# Reading an Acidic Helical Surface on an Acyl Carrier Protein

The target is an acyl carrier protein from Thermotogota, a member of the family that carries growing fatty acid chains on a conserved serine. The binder is an antibody Fv, with one heavy and one light variable domain.

The chemical problem is a mixed surface. Acidic side chains (D38, D44, E50, E58, E59) crowd around greasy ones (L40, L42, V43, V46), with S39 at one end and a lone positive charge, K56, near the other. A binder has to satisfy the acids and still bury the grease. Each mutant below is compared with the baseline, meaning the best design so far.

All structures and binding effects here are computed: plausible guesses from a prediction model, not measurements.

Target sequence: MTKNEVFGQIKKIIVEKFNLEEEEIKLGSSFVEDLGADSLDLVDLVMALEDEFGIKIEENDTDTLKCIEDVVNFIYEKLGGAADEEDVTEDVDEDSDEKVNADELDE

Starting binder, the first baseline: VH: EVKLEESGGGLVQPGGSMKLSCVASGFTLSYAAMNWVRQSPEKGLEWVAEILVGTYSGVTYYAESVKGRFTISSDKSKRSVYLQMNNLRAEDTGIYFCSLRTHGVEYWGQGTLVTVSS VL: QAVVTQESALTTSPGETVTLTCRSSTGAAIKIHSVNWVQEKPDHLFTGLIGGTSNRAPGVPARFSGSLIGDKAALTITGAQTDDEAIYFCALIAAEYIVFGGGTKLTVL

Predicted starting complex, target first:
């Protein structure tokens, strides 16, 4: 999955869990300070992310997950960017050190 | 019905230690936030510590005034939450309540008195 | 951390509507974080009334309601009863901290 696809799925989860509009959700949005999460909301979010992406999130990992972008990056790393084993045909253009181009190359 | 019962309070000298217990019954744990809150005439209600129980049990938070001195813990098999209090000070004197918070509902125990005095 | 402020005391009469307020020193916090309301009756009997700013707990009488009014959280008692004489605390609930207000003593005469 690309980072944009990860963000899109996370956005849907947050809309549901926090009863927000999609337009209110930014990569820089802090769960606690901007979205108003309490401790139970964070547990709900972690559980939903584990279910959606088929991953495990340890307690010590949650300390670094303060905003939506942190979660996008964490999940993208956990999935190993392995969404695209068939991006070999695009590897000639992979001077892209940028993560966004990694999404296209990993496709 | 949910019932919470605190115990372990009493008189302790400054610098001493004490362990409070809270036994919970009458609810099915999927997950909840268990809290210690204290009440004193000088400060009213003051949140002390929180532990998440059930799913993702073991996540803890502390008020700044108690960090490094107090430890909250849980034992699911005994349906219990504990507050280990070390290096106690006079300002820690108060009635200590256990509370259980779920989405939309908060339950409180009857309190246990802690007196820190020479 | 935010300081949470409530009226120290209010007086009402049976059948009247009374509104208790809860304000945070960092104004926006009340709009962002959930506010819980708890009732204290004699012998330190605490009952949770409202969670999530507006959600009445099961078994709490319908005359109790929670809302957000501007930069304040509000607990409204519509048709106060003498049995509602109590101290009412609000609490600002965030993931890393909880802050209680000083409590409002409600007298019903």
């Amino acid at each position: 999955m690309t980072k944009n696809e990860v963000f899109g799925q996370i956005k849907k989860i947050i809309v549901e869990k926090f009863n927000l509009e999609e337009e209110e959700i930014k990569l820089g949005s802090s769960f606690v300070e901007d979205l108003g999460a309490d401790s139970l909301d964070l547990v709900d979010l972690v559980m939903a992310l584990e279910d959606e992406f088929g991953i495990k999130i340890e307690e010590n990992d949650t300390d670094t997950l303060k905003c939506i972008e942190d979660v996008v990056n964490f999940i993208y790393e956990k999935l190993g960017g392995a969404a695209d084993e068939e991006d070999v045909t695009e590897d000639v253009d992979e001077d892209s050190d940028e993560k966004v181009n990694a999404d296209e190359l990993d496709e | 019905e949910v019932k919470l019962e605190e115990s372990g309070g009493g008189l302790v000298q400054p610098g001493g230690s004490m362990k409070l217990s809270c036994v919970a019954s009458g609810f099915t744990l999927s997950y909840a936030a268990m809290n210690w809150v204290r009440q004193s005439p000088e400060k009213g209600l003051e949140w002390v510590a929180e532990i998440l129980v059930g799913t993702y049990s073991g996540v803890t938070y502390y008020a700044e005034s108690v960090k490094g001195r107090f430890t909250i813990s849980s034992d699911k098999s005994k349906r219990s939450v504990y507050l280990q209090m070390n290096n106690l000070r006079a300002e820690d004197t108060g009635i200590y309540f256990c509370s259980l918070r779920t989405h939309g509902v908060e339950y409180w125990g009857q309190g246990t008195l802690v007196t820190v005095s020479s | 951390q935010a300081v949470v402020t409530q009226e120290s005391a209010l007086t009402t009469s049976p059948g009247e509507t009374v509104t208790l307020t809860c304000r945070s020193s960092t104004g926006a916090a009340i709009k962002i974080h959930s506010v819980n309301w708890v009732q204290e009756k004699p012998d330190h009997l605490f009952t949770g009334l409202i969670g999530g700013t507006s959600n009445r707990a099961p078994g709490v009488p319908a005359r109790f309601s929670g809302s957000l009014i501007g930069d304040k959280a509000a607990l409204t008692i519509t048709g106060a009863q003498t049995d509602d004489e109590a101290i009412y605390f609000c609490a600002l609930i965030a993931a890393e901290y909880i802050v209680f207000g000083g409590g409002t003593k409600l007298t019903v005469l």

Binder residues are labelled heavy or light and counted sequentially along each chain; residues without a chain label belong to the target.

## 1. Heavy 52 and 55, light 93 and 97

Problem. Four mutations come together: L to D at heavy position 52 and T to S at heavy 55, both in the second heavy loop, and I to T at light 93 and Y to R at light 97, both in the third light loop. In the baseline, heavy L52 lies against S39 and light I93 against D38. Heavy T55 has no steady contact, and light Y97 only grazes E33. Does the mutant retain, exceed or fall short of the baseline's predicted binding?

Solution. It is predicted to fall far short, so the baseline stands. The model settles on no reliable pose, which leaves no new contacts to read. One plausible contributor is heavy D52, a negative charge brought to an acidic surface, but the four mutations cannot be separated.

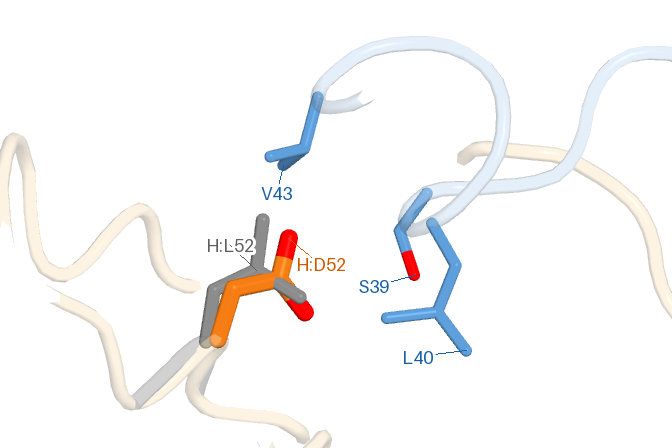
L to D at heavy position 52, with the mutant laid onto the earlier design's pose, near S39, L40 and V43; the old side chain is gray, the new one orange and the target blue. In every panel, a dashed line is a polar contact in that particular model; only those that persist from model to model count as bonds in the text.

## 2. Light 33

Problem. The mutation is H to L at position 33, in the first light loop. The histidine rests against V32 and G36. Does the mutant gain or lose predicted affinity?

Solution. It is predicted to lose affinity, and the baseline is kept. Light L33 still meets G36 but no longer V32. Elsewhere, heavy V59 leaves E59, and the backbone hydrogen bond between light A95 and A37 disappears. Leucine lacks histidine's polar ring, which may suit this mixed surface less well.

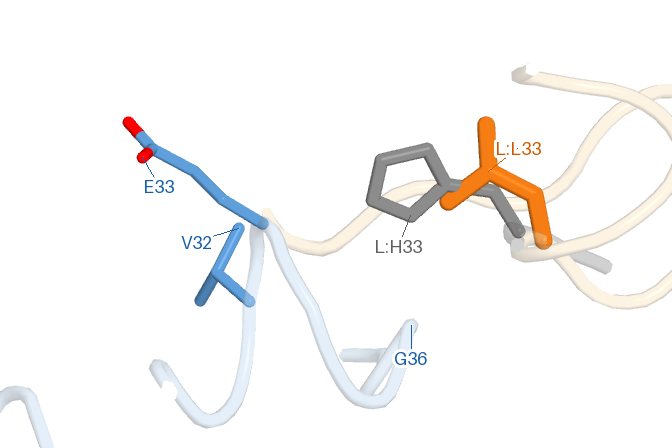
H to L at light position 33, near V32, E33 and G36.

## 3. Heavy 33

Problem. The mutation is A to M at position 33, in the first heavy loop, where the small alanine sits against L40. A binder at least as good as the baseline is needed. Is this mutant expected to clear that bar?

Solution. No, it is predicted to fall far short, and A33 stays. The binder takes up a different pose, in which heavy M33 makes only glancing contact with K3, E69 and N73. Methionine is much larger than alanine, so the likely reason is a lack of room.

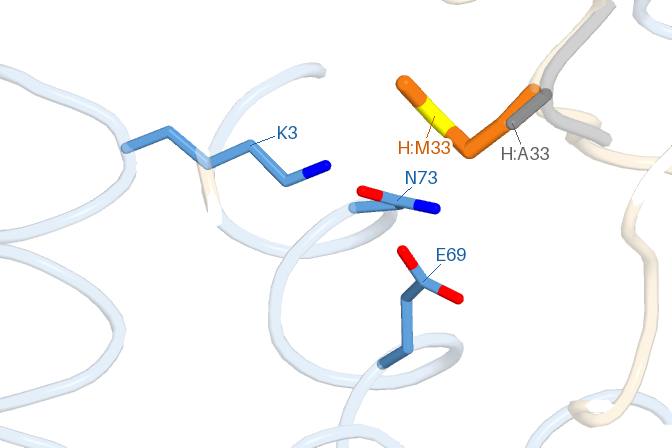
A to M at heavy position 33, with the old binder laid onto the new pose, near K3, E69 and N73.

## 4. Light 95

Problem. The mutation is A to K at position 95, in the third light loop. The alanine lies against D38 and L42, and its backbone hydrogen-bonds to the backbone of A37. Is the mutant predicted to bind better or worse than the baseline?

Solution. Worse, by the model's estimate, so alanine is retained. Light K95 touches V32, D38 and L42, but the backbone bond to A37 is gone. Heavy Y56 gains a hydrogen bond to the backbone of I57, while heavy V59 loses E59 and light H33 loses V32. No salt bridge to D38 appears, and the long lysine probably fits poorly where a small residue sat.

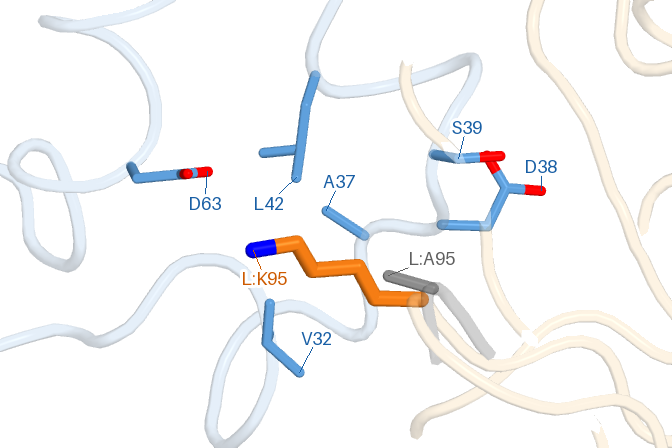
A to K at light position 95, with the old binder laid onto the new pose, near V32, A37, D38, S39, L42 and D63.

## 5. Light 97

Problem. The mutation is Y to N at position 97, in the third light loop. The tyrosine does little more than brush E33. How would the change be expected to alter the interaction with the target?

Solution. It likely wouldn't; predicted binding is about the same, and the baseline is left as it was. Light N97 has no steady contact. Heavy H103 gains packing against D44, and heavy V59 loses E59. A side chain that contributed so little is probably easy to replace.

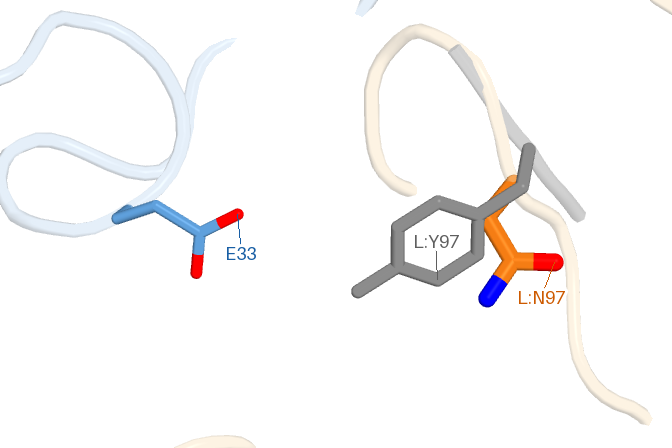
Y to N at light position 97, near E33.

## 6. Heavy 55, 56 and 101, light 94

Problem. Four mutations come together: T to M at heavy position 55, Y to L at heavy 56, R to M at heavy 101 and A to L at light 94. Heavy T55 has no steady contact. Heavy Y56 packs among V43, V46 and M47 and hydrogen-bonds to E50. Heavy R101, in the third heavy loop, forms a salt bridge with D38 and a hydrogen bond to S39. Light A94 lightly meets V32, A37 and D38. Does the mutant match the baseline's predicted binding, beat it or fall below it?

Solution. It is predicted to fall far below, and none of the four is carried forward. The pose is different: heavy M55 reaches L42, heavy L56 sits by L42 and K66, heavy M101 skims S39, L40 and V43, and light L94 skims D38. The polar links to D38, S39 and E50 are all lost, which plausibly hurts on an acidic surface, though the blame cannot be divided.

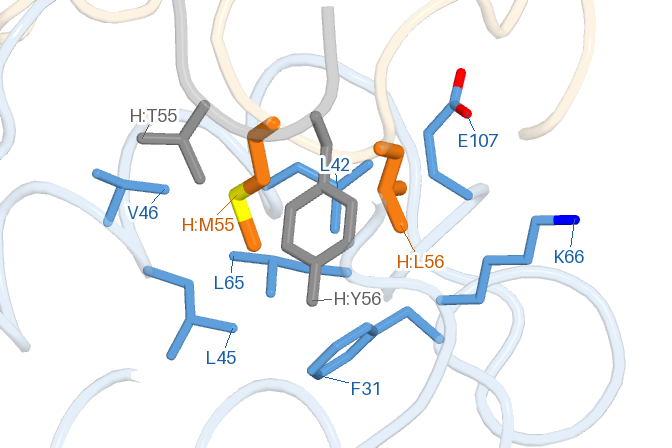
Y to L at heavy position 56 and T to M at heavy position 55, with the old binder laid onto the new pose, near F31, L42, L45, V46, L65, K66 and E107.

## 7. Heavy 101

Problem. The mutation is R to H at position 101 alone, in the third heavy loop. This is the arginine paired with D38 and hydrogen-bonded to S39. Is the mutant predicted to gain or lose affinity?

Solution. It is predicted to lose a great deal, and R101 stays. Heavy H101 turns to L40 and D44, with a hydrogen bond to D44. The pose shifts, and heavy Y31 trades L40, V43 and D44 for V46 and E50. The new polar contact does not make up the difference; losing arginine's full positive charge opposite D38 is the likely reason.

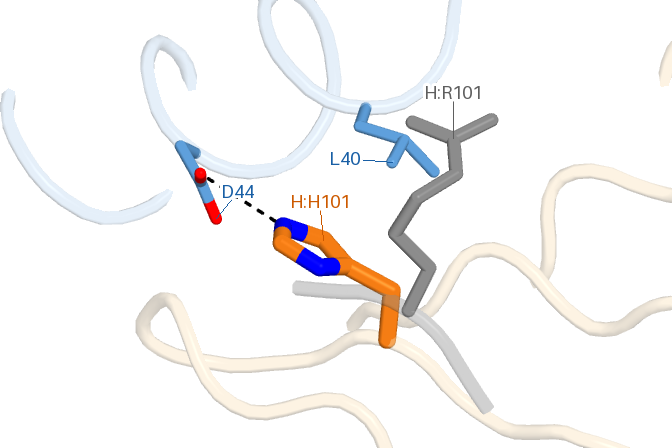
R to H at heavy position 101, with the old binder laid onto the new pose, near L40 and D44.

## 8. Heavy 57

Problem. The mutation is S to L at position 57, in the second heavy loop. The serine has no steady contact with the target. A binder no weaker than the baseline is wanted. Should this mutant qualify?

Solution. Yes, and it is predicted to surpass the baseline, so L57 is carried forward. The leucine packs against V46. Heavy Y56 gains a hydrogen bond to the backbone of I57 but gives up V46, and heavy V59 loses E59. A greasy side chain meeting a greasy patch is the probable gain.

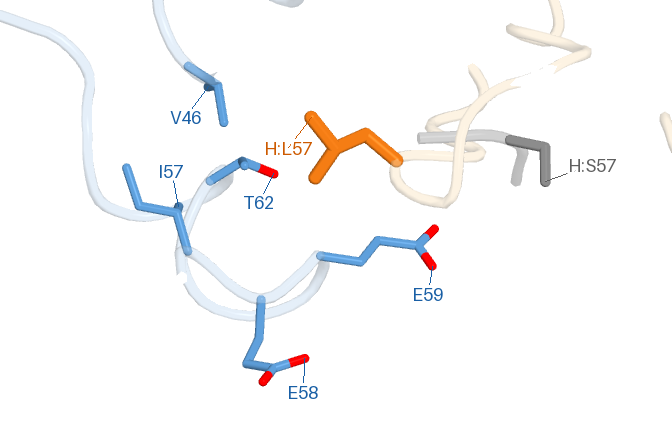
S to L at heavy position 57, with the old binder laid onto the new pose, near V46, I57, E58, E59 and T62.

## 9. Heavy 31, 55 and 56, light 94

Problem. Four mutations join L57: Y to G at heavy position 31, T to V at heavy 55, Y to R at heavy 56 and A to V at light 94. Heavy Y31 packs on L40 and V43 and hydrogen-bonds to D44. Heavy T55 lightly meets V43. Heavy Y56 hydrogen-bonds to E50 and to the backbone of I57. Light A94 has slight contact with V32, A37 and D38. Do these mutations leave predicted binding better or worse?

Solution. Better, by the model's estimate, and all four enter the baseline. Heavy R56 forms salt bridges with E50 and E58, lies along K56 and keeps its bond to the backbone of I57. Heavy V55 packs on V43, while heavy G31 and light V94 have only faint contacts. Heavy L57 moves from V46 to E59; light A95 gains V32 but loses L42 and its backbone bond to A37. The arginine's charge suits two acids, yet the gain belongs to the group.

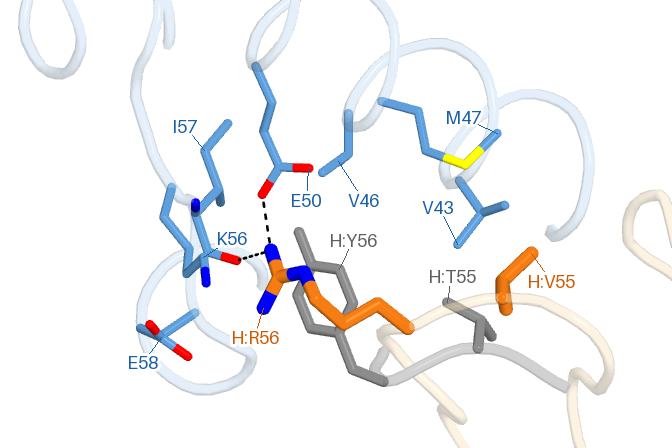
Y to R at heavy position 56 and T to V at heavy position 55, near V43, V46, M47, E50, K56, I57 and E58.

## 10. Heavy 58

Problem. The mutation is G to Y at position 58, in the second heavy loop. The glycine has no steady contact. How might the tyrosine change the predicted interaction?

Solution. It would be expected to strengthen it, and Y58 joins the baseline. The residue's backbone, not its ring, now hydrogen-bonds to E59, and heavy L57 regains V46. The contacts show no direct role for the ring, so its part in the gain remains unclear.

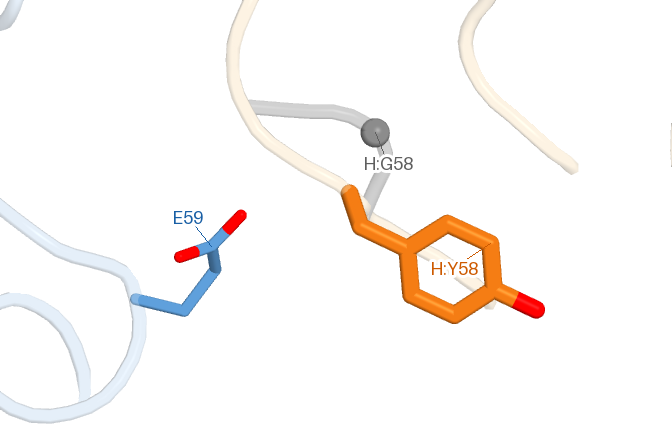
G to Y at heavy position 58, near E59.

## 11. Heavy 52

Problem. The mutation is L to W at position 52, in the second heavy loop. The leucine lies against S39 and V43. Does the mutant hold the baseline's predicted binding, improve on it or lose ground?

Solution. It is predicted to lose a lot of ground, and leucine is kept. Heavy W52 packs on L42, V43 and V46 but leaves S39. Heavy R101 gains contact with L40, heavy L57 loses V46, and heavy R56 is no longer crowded by the like charge of K56. More greasy contact does not help here; tryptophan's bulk is the likely problem.

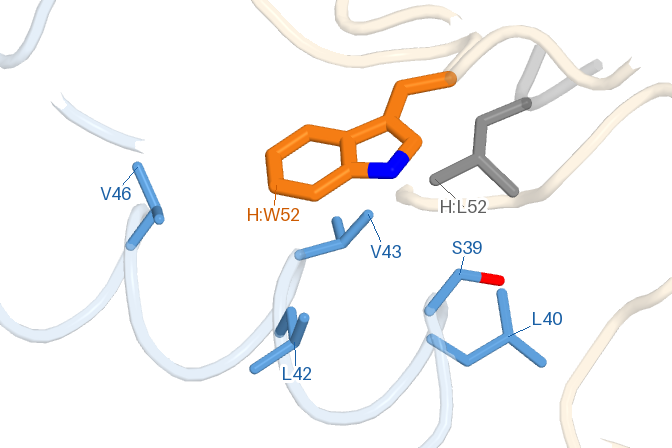
L to W at heavy position 52, near S39, L40, L42, V43 and V46.

## 12. Light 93

Problem. The mutation is I to V at position 93, in the third light loop, where the isoleucine packs against D38. Is affinity predicted to rise or fall?

Solution. Neither; predicted affinity is about unchanged, and the baseline keeps isoleucine. Light V93 has a fainter contact with D38. The two side chains are close in size and equally greasy, which probably explains the small effect.

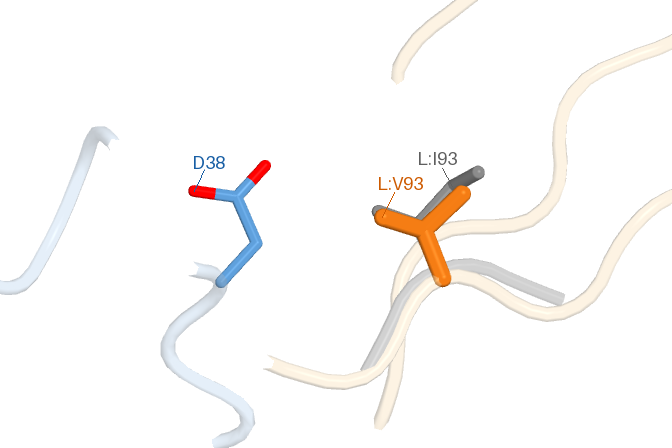
I to V at light position 93, near D38.

## 13. Heavy 52 again

Problem. The mutation is L to I at position 52, where the leucine meets S39 and V43. The mutant must be at least as good as the baseline. Is it expected to be?

Solution. Yes, it is predicted to match it, without displacing it. Heavy I52 packs on L40 and V43, while heavy V55 gains M47 and heavy Y61 gains S39. Isoleucine is as large and as greasy as leucine, so near-equal binding is unsurprising.

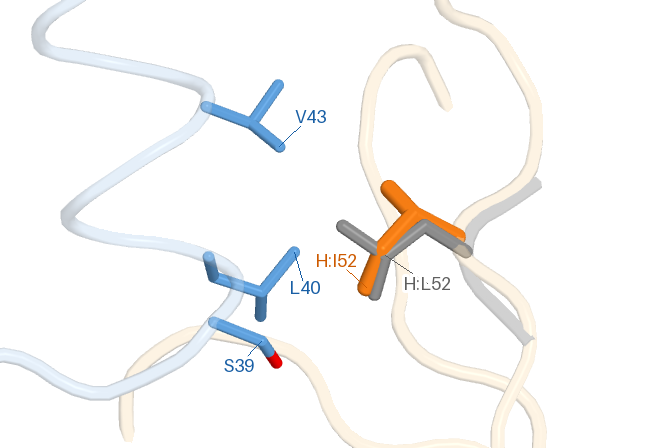
L to I at heavy position 52, near S39, L40 and V43.

## 14. Heavy 32, 56, 57 and 58

Problem. Four heavy mutations come together: A to N at position 32, R to K at 56, L to Y at 57 and Y to N at 58. Heavy A32 just reaches L40. Heavy R56 bridges E50 and E58, lies along K56 despite the like charge, and bonds to the backbone of I57. Heavy L57 packs on V46, E58 and E59, and the backbone of heavy Y58 bonds to E59. Is the mutant predicted to bind better or worse?

Solution. Worse, so all four are set aside. Heavy K56 keeps the salt bridge with E50 only. Heavy Y57 packs on E58, E59 and T62 but not V46, heavy N58 has just a light contact with E59, and heavy N32 still only reaches L40. The lost links to E58 and E59 may matter, but no single mutation can be blamed.

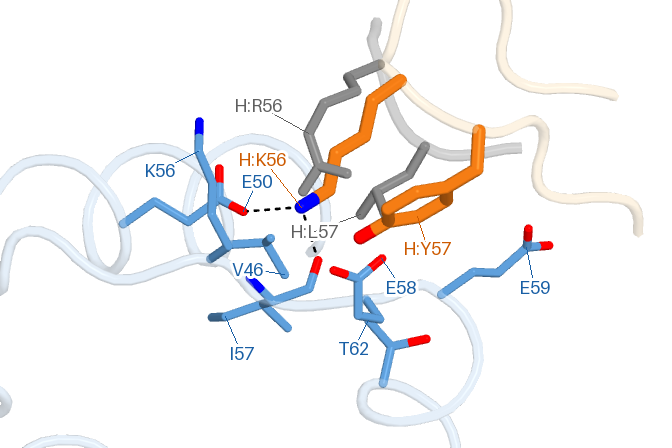
L to Y at heavy position 57 and R to K at heavy position 56, near V46, E50, K56, I57, E58, E59 and T62.

## 15. Heavy 33 again

Problem. The mutation is A to L at position 33, where the alanine packs on L40. How would it be expected to change the interaction?

Solution. It would be expected to weaken it greatly, and alanine remains. Heavy L33 packs on S39 and L40, and the backbone of light A95 gains a hydrogen bond to S39, while heavy L52 loses S39. These contacts do not explain so large a drop. Leucine's extra size is the likeliest cause, in keeping with the methionine mutant.

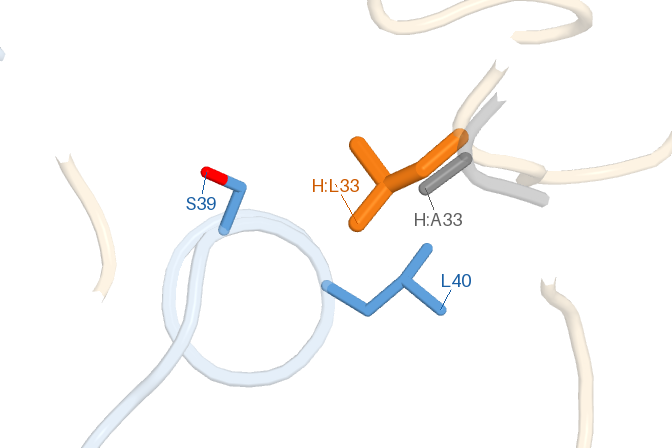
A to L at heavy position 33, near S39 and L40.

## 16. Heavy 31

Problem. The mutation is G to Q at position 31, in the first heavy loop, where the glycine just reaches L40. Does the mutant equal, beat or trail the baseline's predicted binding?

Solution. It is predicted to come out about equal, and glycine stays. Heavy Q31 has slight contacts with L40, V43, D44 and M47. None is substantial, which probably explains why the longer polar side chain changes so little.

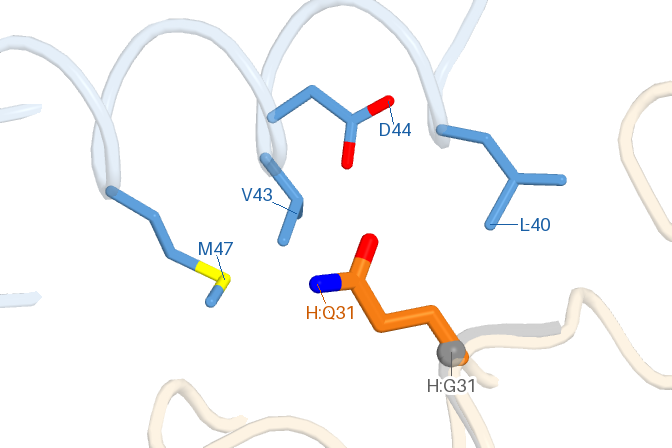
G to Q at heavy position 31, near L40, V43, D44 and M47.

## 17. Light 95 again

Problem. The mutation is A to P at position 95, where the alanine now packs on V32 and D38. Does the mutant gain or lose predicted affinity?

Solution. It is predicted to lose affinity, and alanine is kept. Light P95 actually touches more of the target, namely V32, A37, D38 and L42, and light I32 gains E33. The contacts therefore do not explain the loss; proline's rigidity is one possible reason.

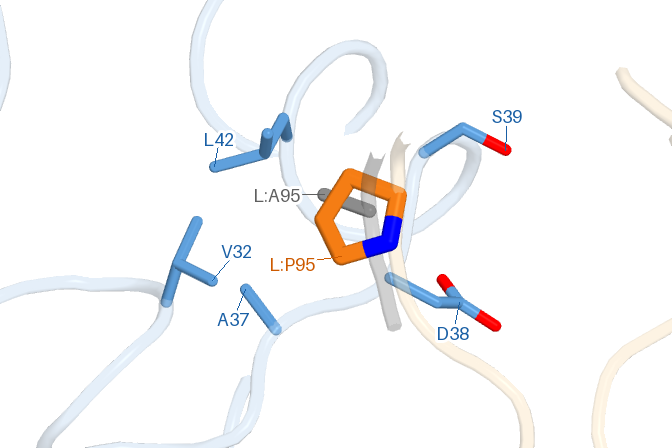
A to P at light position 95, near V32, A37, D38, S39 and L42.

## 18. Heavy 52 and 101, light 33 and 96

Problem. Four mutations come together: L to F at heavy position 52, R to T at heavy 101, H to L at light 33 and E to I at light 96. Heavy L52 packs on S39 and V43, heavy R101 pairs with D38 and bonds to S39, light H33 rests on V32, and light E96 has no steady contact. Is this mutant likely to be as good as the baseline?

Solution. No, it is predicted to fall far short. No dependable pose emerges, so there are no new contacts to compare. Removing the positive charge opposite D38 is a likely contributor, but the mutations are not separated here.

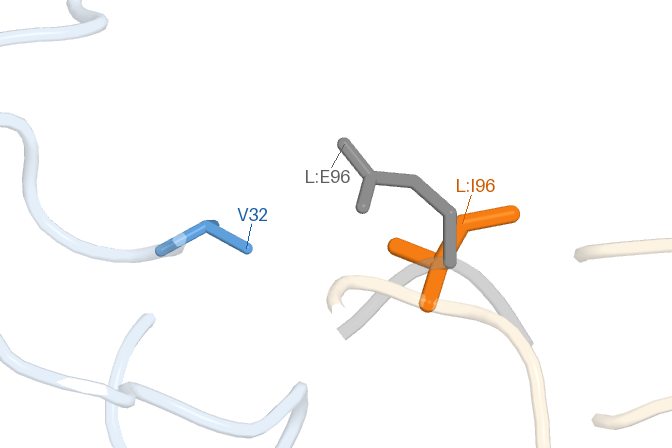
E to I at light position 96, with the mutant laid onto the earlier design's pose, near V32.

## The final design and what this target wants

The best design is the baseline set by the G to Y mutation at heavy position 58. It also carries heavy G31, V55, R56 and L57 and light V94, and it is predicted to bind far better than the start.

Final binder: VH: EVKLEESGGGLVQPGGSMKLSCVASGFTLSGAAMNWVRQSPEKGLEWVAEILVGVRLYVTYYAESVKGRFTISSDKSKRSVYLQMNNLRAEDTGIYFCSLRTHGVEYWGQGTLVTVSS VL: QAVVTQESALTTSPGETVTLTCRSSTGAAIKIHSVNWVQEKPDHLFTGLIGGTSNRAPGVPARFSGSLIGDKAALTITGAQTDDEAIYFCALIVAEYIVFGGGTKLTVL

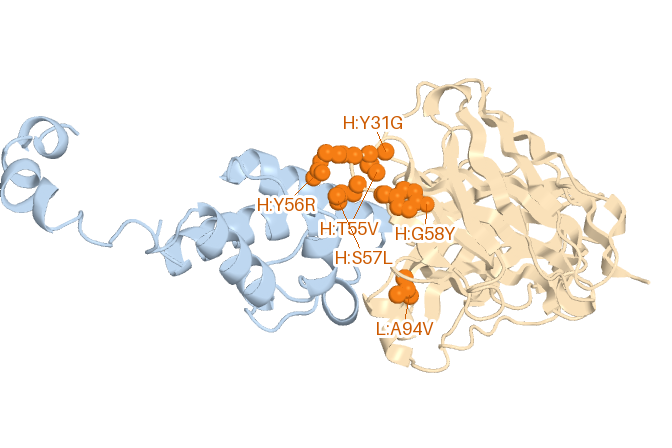
The whole final complex, with the target pale blue, the binder pale orange and the side chains that differ from the start shown as orange spheres.

The predictions favor a positive charge opposite D38. Heavy R101 fills that role, and histidine alone there costs a great deal. They also favor a small residue at heavy 33, beside L40, since methionine and leucine are each far worse. Heavy 52 wants a mid-sized greasy side chain against V43: leucine and isoleucine are about equal, and tryptophan is much too costly.

Along the second heavy loop, leucine at 57 is favored near V46, and tyrosine at 58 helps for reasons the contacts leave open. Arginine at 56 suits E50 and E58, but it was only ever changed alongside other residues, so its own share is uncertain.

On the light chain, alanine at 95 is preferred to lysine or proline, and histidine at 33 to leucine. Light 93 accepts valine, light 97 accepted asparagine in the starting design, and heavy 31 accepts glutamine in place of glycine, so these positions seem to offer little to gain from such changes.

What to avoid is bulk at heavy 33 or 52 and the loss of positive charge at heavy 101. Negative charge facing the acidic patch is also a doubtful choice, though here it was tried only in company.